A binder for the plant protein MOTHER of FT and TFL1 faced a site with mixed chemistry. Nonpolar valine, isoleucine and methionine side chains, spread over a helix and neighboring loops, lay close to an aspartate and an arginine. Covering nonpolar surface is generally favorable, but taking water away from a charge is costly unless another partner replaces it.

Target sequence: MAASVDPLVVGRVIGDVLDMFIPTANMSVYFGPKHITNGCEIKPSTAVNPPKVNISGHSDELYTLVMTDPDAPSPSEPNMREWVHWIVVDIPGGTNPSRGKEILPYMEPRPPVGIHRYILVLFRQNSPVGLMVQQPPSRANFSTRMFAGHFDLGLPVATVYFNAQKEPASRRR

Starting binder, 74 residues: GLTIAQHEDNVKKFRDVKDYFLRNYEKLKDKAENGPLPLTDQEKMIKKLHLKYYKKYKGEYKKAKAKLAAARAQ

All structures and outcomes described here were computed by a model, and none was measured in an experiment. The binder met the target with two helices. In each trial, edits were made to the best binder so far, called the parent sequence, and the variant was compared with it.

Trial 1 changed aspartate 16 to proline and tyrosine 53 to threonine. In the binder's first helix, Asp16 formed a salt bridge with target Arg12. In the second, Tyr53 lay against target Val5, Asp6, Val9 and Met20 and hydrogen-bonded to that aspartate. The prediction: a worse binder. No reliable bound arrangement emerged. Proline can disrupt a helix, and threonine covers far less surface than tyrosine, so either edit could have been responsible.

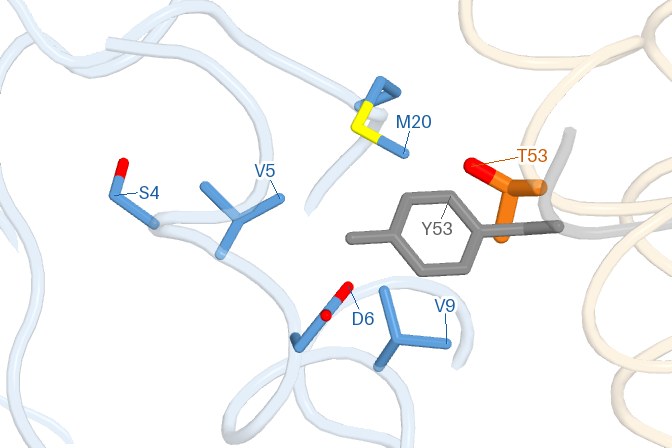
Tyrosine 53 (gray) to threonine (orange), with target Val5, Asp6, Val9 and Met20 in blue. In every panel, a dashed line is a polar contact in that particular model; the text follows the consensus of the predictions, so the two can differ.

Trial 2 changed phenylalanine 21 to aspartate and isoleucine 46 to lysine. The phenylalanine touched target Val9, Ile14 and Met20, and the isoleucine touched target Met20 and Ile22. The variant's predicted affinity sank below that of the parent sequence. The model could not place this binder with confidence, plausibly because the new charges faced nonpolar surface that offered no substitute for water.

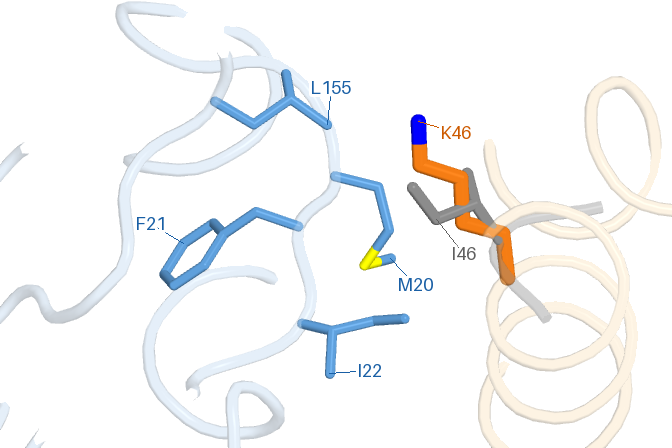
Isoleucine 46 to lysine, beside target Met20, Phe21, Ile22 and Leu155.

Trial 3 changed aspartate 16, the partner of target Arg12, to glutamine. In the model, this rendered the binder about as sticky toward the target as before, and the edit was not kept. Gln16 only grazed the arginine. The salt bridge apparently contributed little, perhaps because water solvated the two charges nearly as well as they satisfied each other.

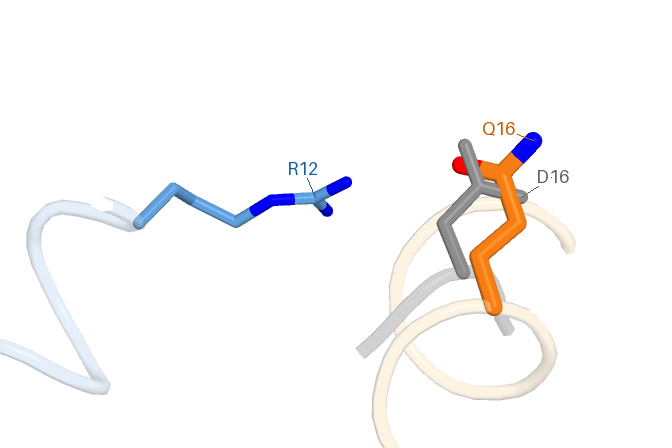
Aspartate 16 to glutamine, beside target Arg12.

Trial 4 changed aspartate 16 to asparagine and tyrosine 53 to phenylalanine, at the residues that made polar contacts with target Arg12 and Asp6, respectively. The computed outcome for binding was a decline. There was no dependable structure to inspect. Since a neutral amide had been tolerated at position 16, the missing tyrosine hydroxyl may have mattered in this background, but neither edit was tested alone.

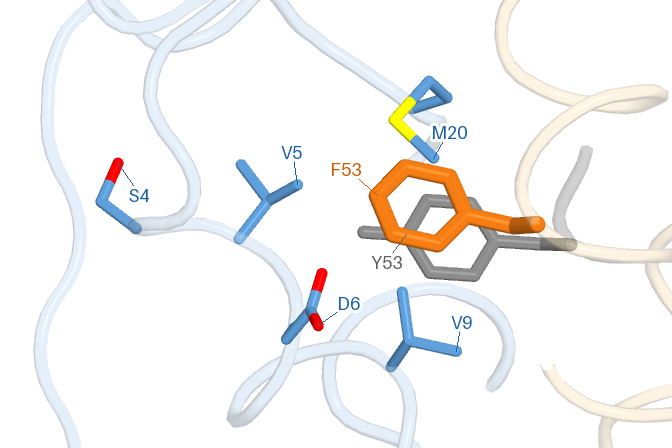
Tyrosine 53 to phenylalanine, beside target Val5, Asp6, Val9 and Met20.

Trial 5 changed tyrosine 20 to histidine and leucine 49 to proline. The tyrosine rested on target Ile14 and Gly15, and the leucine on target Met20. Under these edits, predicted affinity moved downward, and the binder's placement became uncertain. Proline lacks the backbone amide hydrogen needed for helical hydrogen bonding and may have distorted the second helix, while the smaller, more polar histidine may have covered the target loop less well.

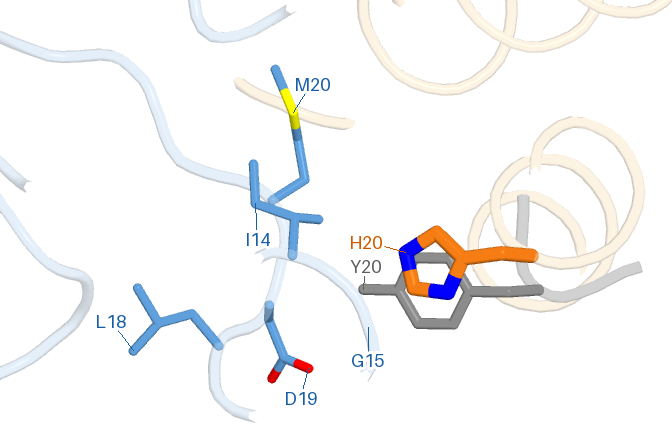
Tyrosine 20 to histidine, beside target Ile14, Gly15 and Met20.

Trial 6 concerned valine 17 to isoleucine, at a first-helix position that leaned on target Arg12. The edit greatly helped predicted binding. Ile17 kept that contact and also reached target Val9, while binder Tyr57 gained a contact with target Val10. Isoleucine retains the branched shape of valine but is one carbon larger, which probably let it fill space beside the target helix. This variant became the parent sequence.

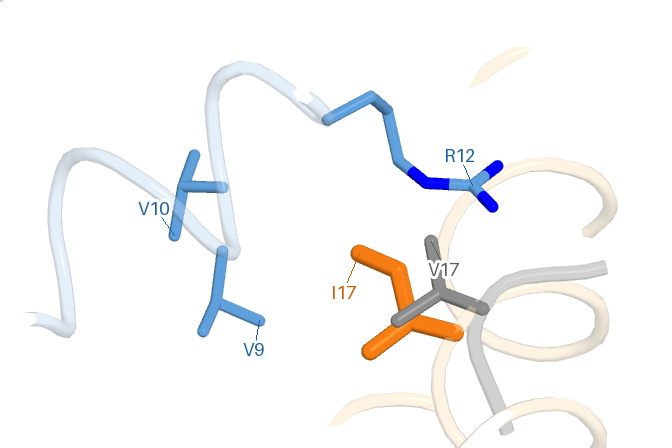
Valine 17 to isoleucine, beside target Val9, Val10 and Arg12.

Trial 7 changed lysine 52 to alanine, in the second helix, where the lysine had no persistent contact with the target. The prediction: essentially no change in binding. Alanine made no lasting contact either, so shortening the side chain seemingly removed nothing the interface used. The parent sequence was retained.

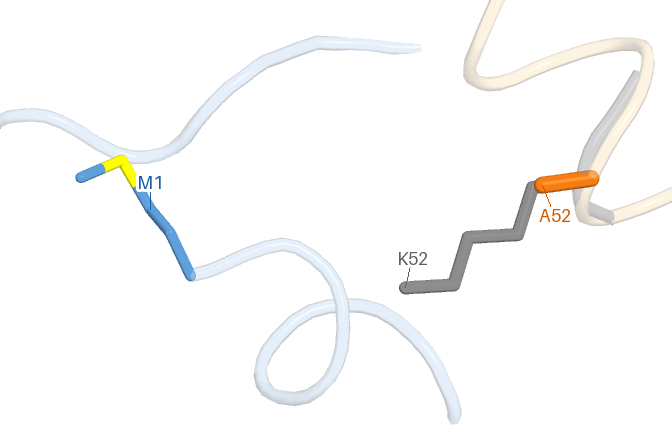
Lysine 52 to alanine, with target Met1.

Trial 8 changed lysine 52 to tyrosine and tyrosine 53 to phenylalanine. The lysine had no regular partner, whereas the original tyrosine spanned target Val5, Asp6, Val9 and Met20. The variant's predicted affinity rose above that of the parent sequence. Binder Tyr52, Phe53 and Leu49 all now touched target Ala2. Phe53 preserved the old ring's packing, and binder Tyr57 took over hydrogen bonding to target Asp6. Broader coverage of the target helix probably outweighed the contacts lost between binder Ile46 and target Leu155 and between binder Tyr57 and target Val10. Neither edit could be credited alone, and both were carried forward.

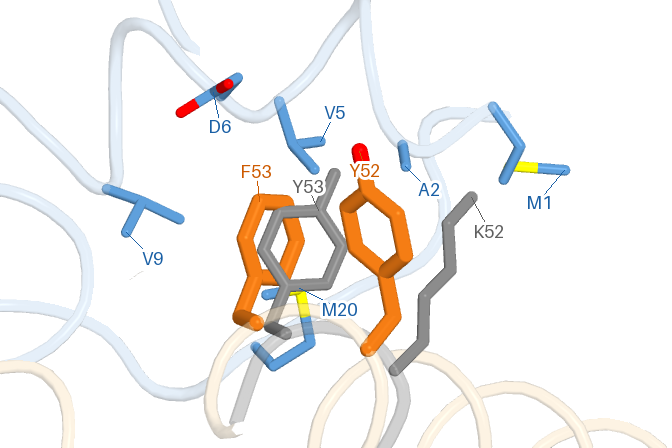
Lysine 52 to tyrosine and tyrosine 53 to phenylalanine, beside target Ala2, Val5, Asp6, Val9 and Met20.

Trial 9 changed lysine 13 to arginine. This first-helix lysine lay against target Val10 and hydrogen-bonded to its backbone. The edit rendered the modelled binder less sticky toward the target. Arg13 kept the hydrogen bond but lost the packing, suggesting that its broad guanidinium group fitted differently despite carrying the same charge.

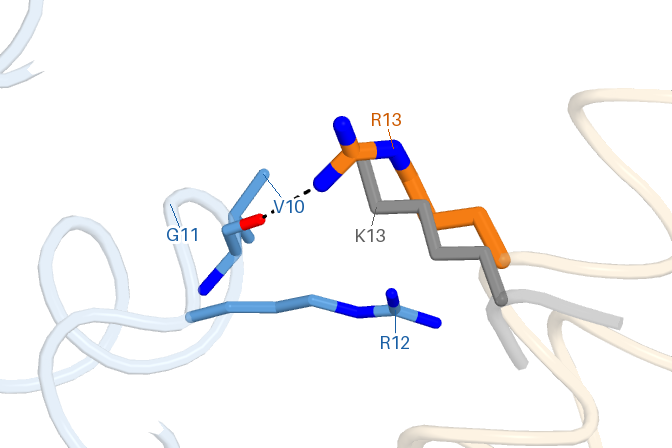
Lysine 13 to arginine, beside target Val10, Gly11 and Arg12.

Trial 10 changed methionine 45 to glutamine and phenylalanine 53 to leucine. The methionine, in the second helix, touched target Ile22, and the ring covered target Ala2, Val5, Asp6, Val9 and Met20. The predicted outcome for binding was a decline. Gln45 still met target Ile22, and binder Tyr57 regained target Val10, but Leu53 reached only target Met20. The smaller side chain's retreat from the target helix was the likelier cause, although the edits were not separated.

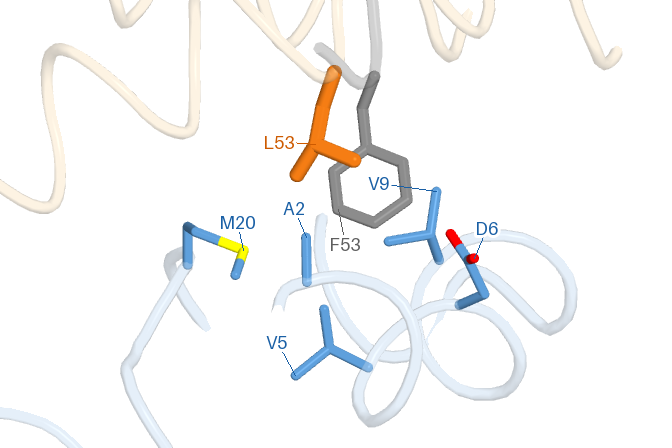
Phenylalanine 53 to leucine, with target Ala2, Val5, Asp6, Val9 and Met20.

Trial 11 changed lysine 56 to glutamine, at the second-helix residue that formed a salt bridge with target Asp6. Under this edit, computed affinity moved sharply downward. Gln56 held no steady contact with the target. Unlike the ion pair removed in trial 3, this one appeared important, perhaps because binder rings partly shielded the aspartate from water and increased its need for a countercharge.

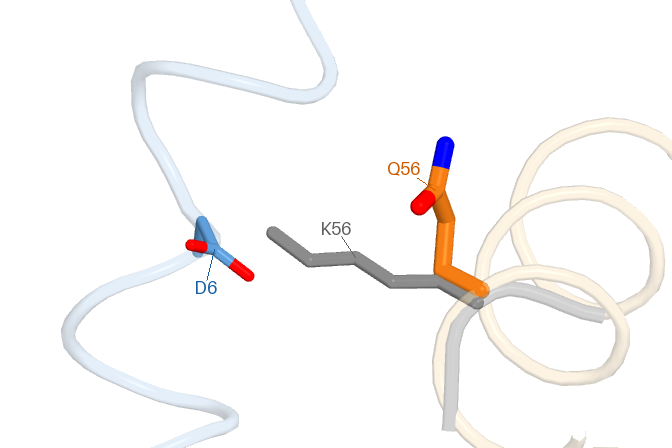
Lysine 56 to glutamine, with target Asp6.

Trial 12 concerned phenylalanine 53 to tryptophan, at the ring that bridged the target helix and target Met20. The edit badly hurt predicted binding. Trp53 touched only target Asp6 and Val9. Binder Lys13 also lost its hold on target Val10, and binder Tyr57 its hydrogen bond to target Asp6. Losses on both binder helices suggested that the bulkier indole had shifted the fit of the whole interface.

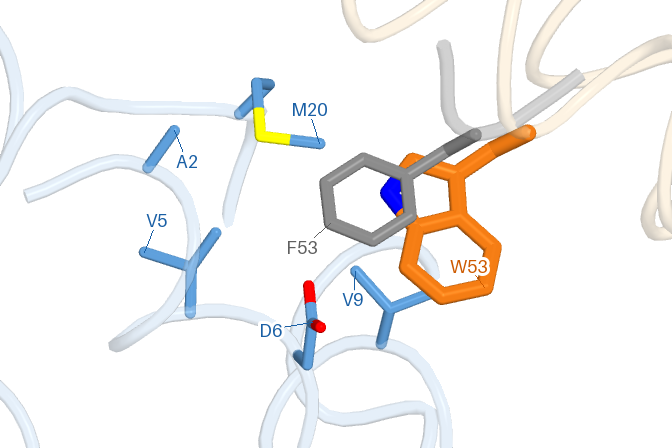
Phenylalanine 53 to tryptophan, with target Ala2, Val5, Asp6, Val9 and Met20.

Trial 13 changed phenylalanine 21 to leucine, where the first-helix ring pressed against target Val9, Ile14 and Met20. The prediction: a better binder. Leu21 only brushed target Val9 and Met20, but binder Ile17 and Tyr57 both gained contact with target Val10, whose backbone lost its hydrogen bond from binder Lys13. The leucine's own contacts did not explain the gain, though a smaller nonpolar residue may have let its neighbors settle more favorably. The edit joined the parent sequence.

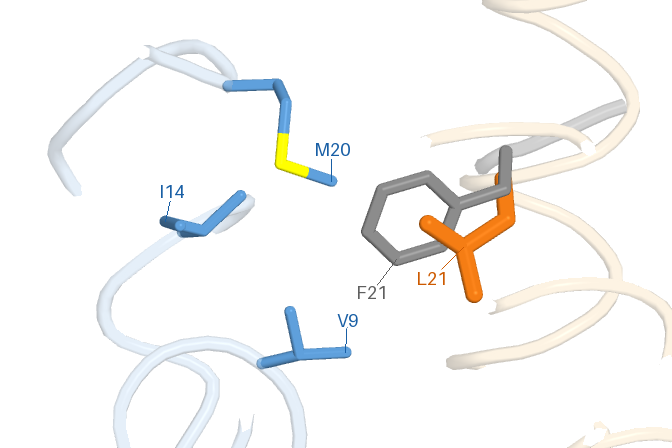
Phenylalanine 21 to leucine, with target Val9, Ile14 and Met20.

Trial 14 changed tyrosine 52 to methionine and phenylalanine 53 to arginine. Both rings touched target Ala2, and the phenylalanine also covered target Val5, Asp6, Val9 and Met20. The variant's expected affinity fell below that of the parent sequence. Met52 kept the alanine contact. Arg53 formed a salt bridge with target Asp6 but gave up target Val9 and Met20, and, among other shifts, binder Lys56 lost its own bridge. The variant seemingly exchanged one ion pair for another while sacrificing central nonpolar packing, although a contribution from the methionine could not be excluded.

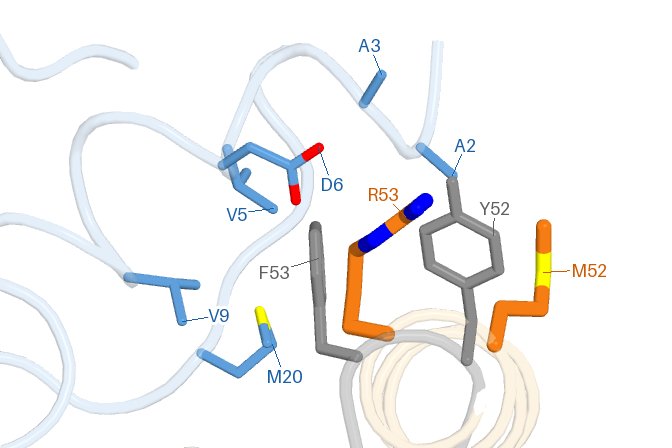
Tyrosine 52 to methionine and phenylalanine 53 to arginine, with target Ala2, Val5, Asp6, Val9 and Met20.

Trial 15 changed lysine 13 to leucine. In this parent sequence, the lysine only skimmed target Val10 and Arg12. The edit left the modelled binder about equally sticky and was not kept. Leu13 rested against the arginine, a contact that apparently offered little advantage over the light ones it replaced.

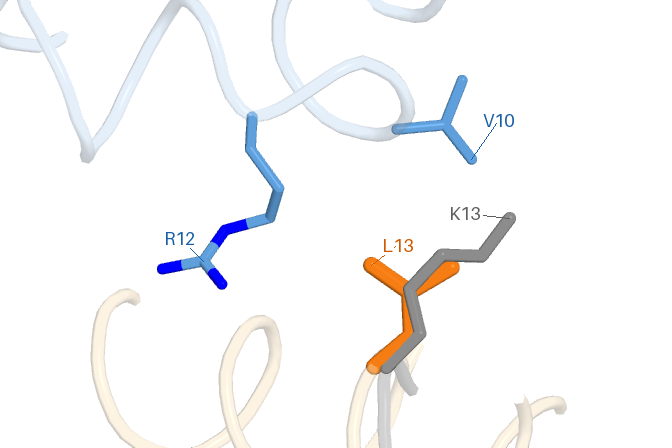
Lysine 13 to leucine, beside target Val10 and Arg12.

Trial 16 changed phenylalanine 14 to valine, at a first-helix position in glancing contact with target Val10. The predicted outcome for binding was a steep decline. The new valine had no consistent target partner, and binder Ile17 and Tyr57 both lost target Val10. The ring's slight direct contact hardly accounted for so large an effect. It may instead have supported its neighbors or the binder's fold, a task less suited to a small residue with low helix propensity.

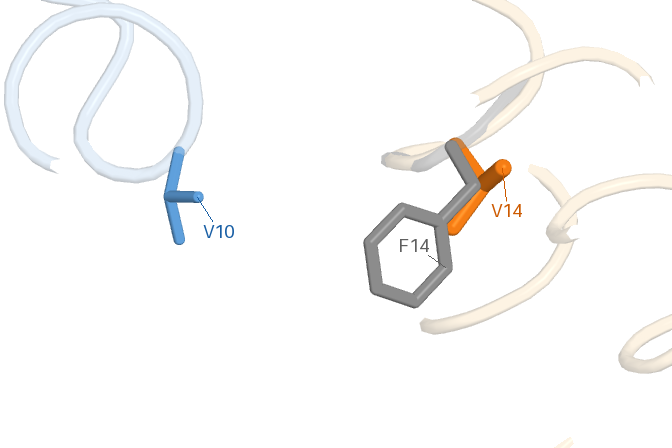
Phenylalanine 14 to valine, with target Val10.

Trial 17 changed methionine 45, which lay against target Ile22, to lysine. Under this edit, predicted affinity scarcely moved, and the parent sequence stood. Lys45 touched the same isoleucine, probably using its hydrocarbon stem while leaving its charged tip in water.

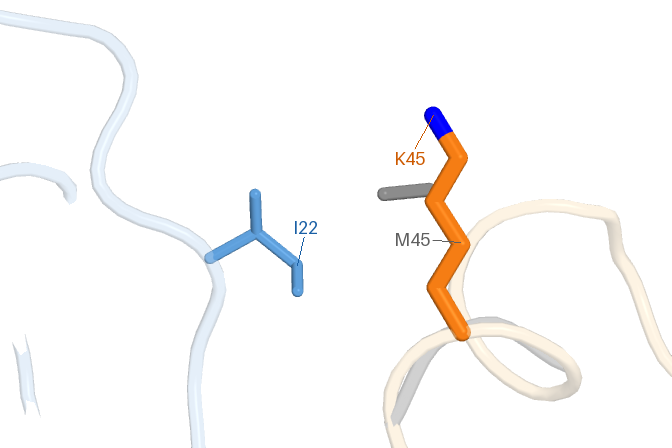
Methionine 45 to lysine, beside target Ile22.

The best design overall was the variant from trial 13, which was predicted to bind far better than the starting binder, with a confidently modelled interface. It carried valine 17 to isoleucine, phenylalanine 21 to leucine, lysine 52 to tyrosine and tyrosine 53 to phenylalanine.

Final binder: GLTIAQHEDNVKKFRDIKDYLLRNYEKLKDKAENGPLPLTDQEKMIKKLHLYFYKKYKGEYKKAKAKLAAARAQ

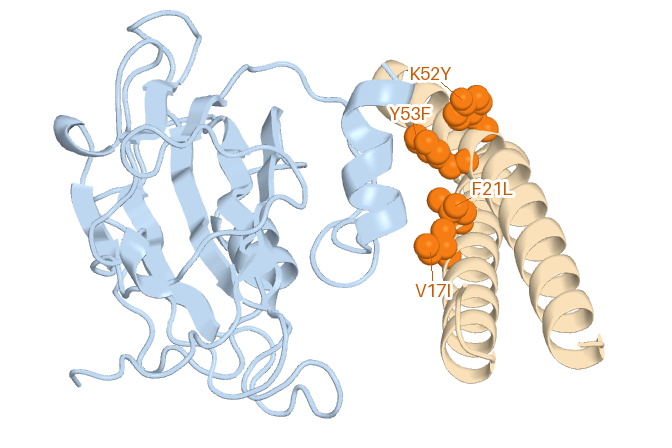
The final complex, with the target in pale blue, the binder in pale orange and the side chains that differ from the start as orange spheres.

Taken together, the predictions favored closely fitted nonpolar side chains over target Val9, Val10 and Met20, with polar partners for target Asp6. On the binder's second helix, this meant phenylalanine at 53 accompanied by tyrosine at 52, and a positive Lys56 and hydrogen-bonding Tyr57 facing the aspartate. On the first helix, it meant isoleucine at 17, leucine at 21 and retention of the ring at 14. Binder Tyr20, Ile46, Leu49 and His50 covered the target's loop residues, although none was tested alone. Positions 16 and 45 were more forgiving, accepting glutamine and lysine respectively, and position 13 tolerated leucine.

The predictions disfavored glutamine at 56, valine at 14 and tryptophan at 53 most strongly, and arginine at 13 less so. With the caution owed to paired edits, they also argued against leucine, threonine or arginine at 53, charges at 21 and 46, and proline within either helix.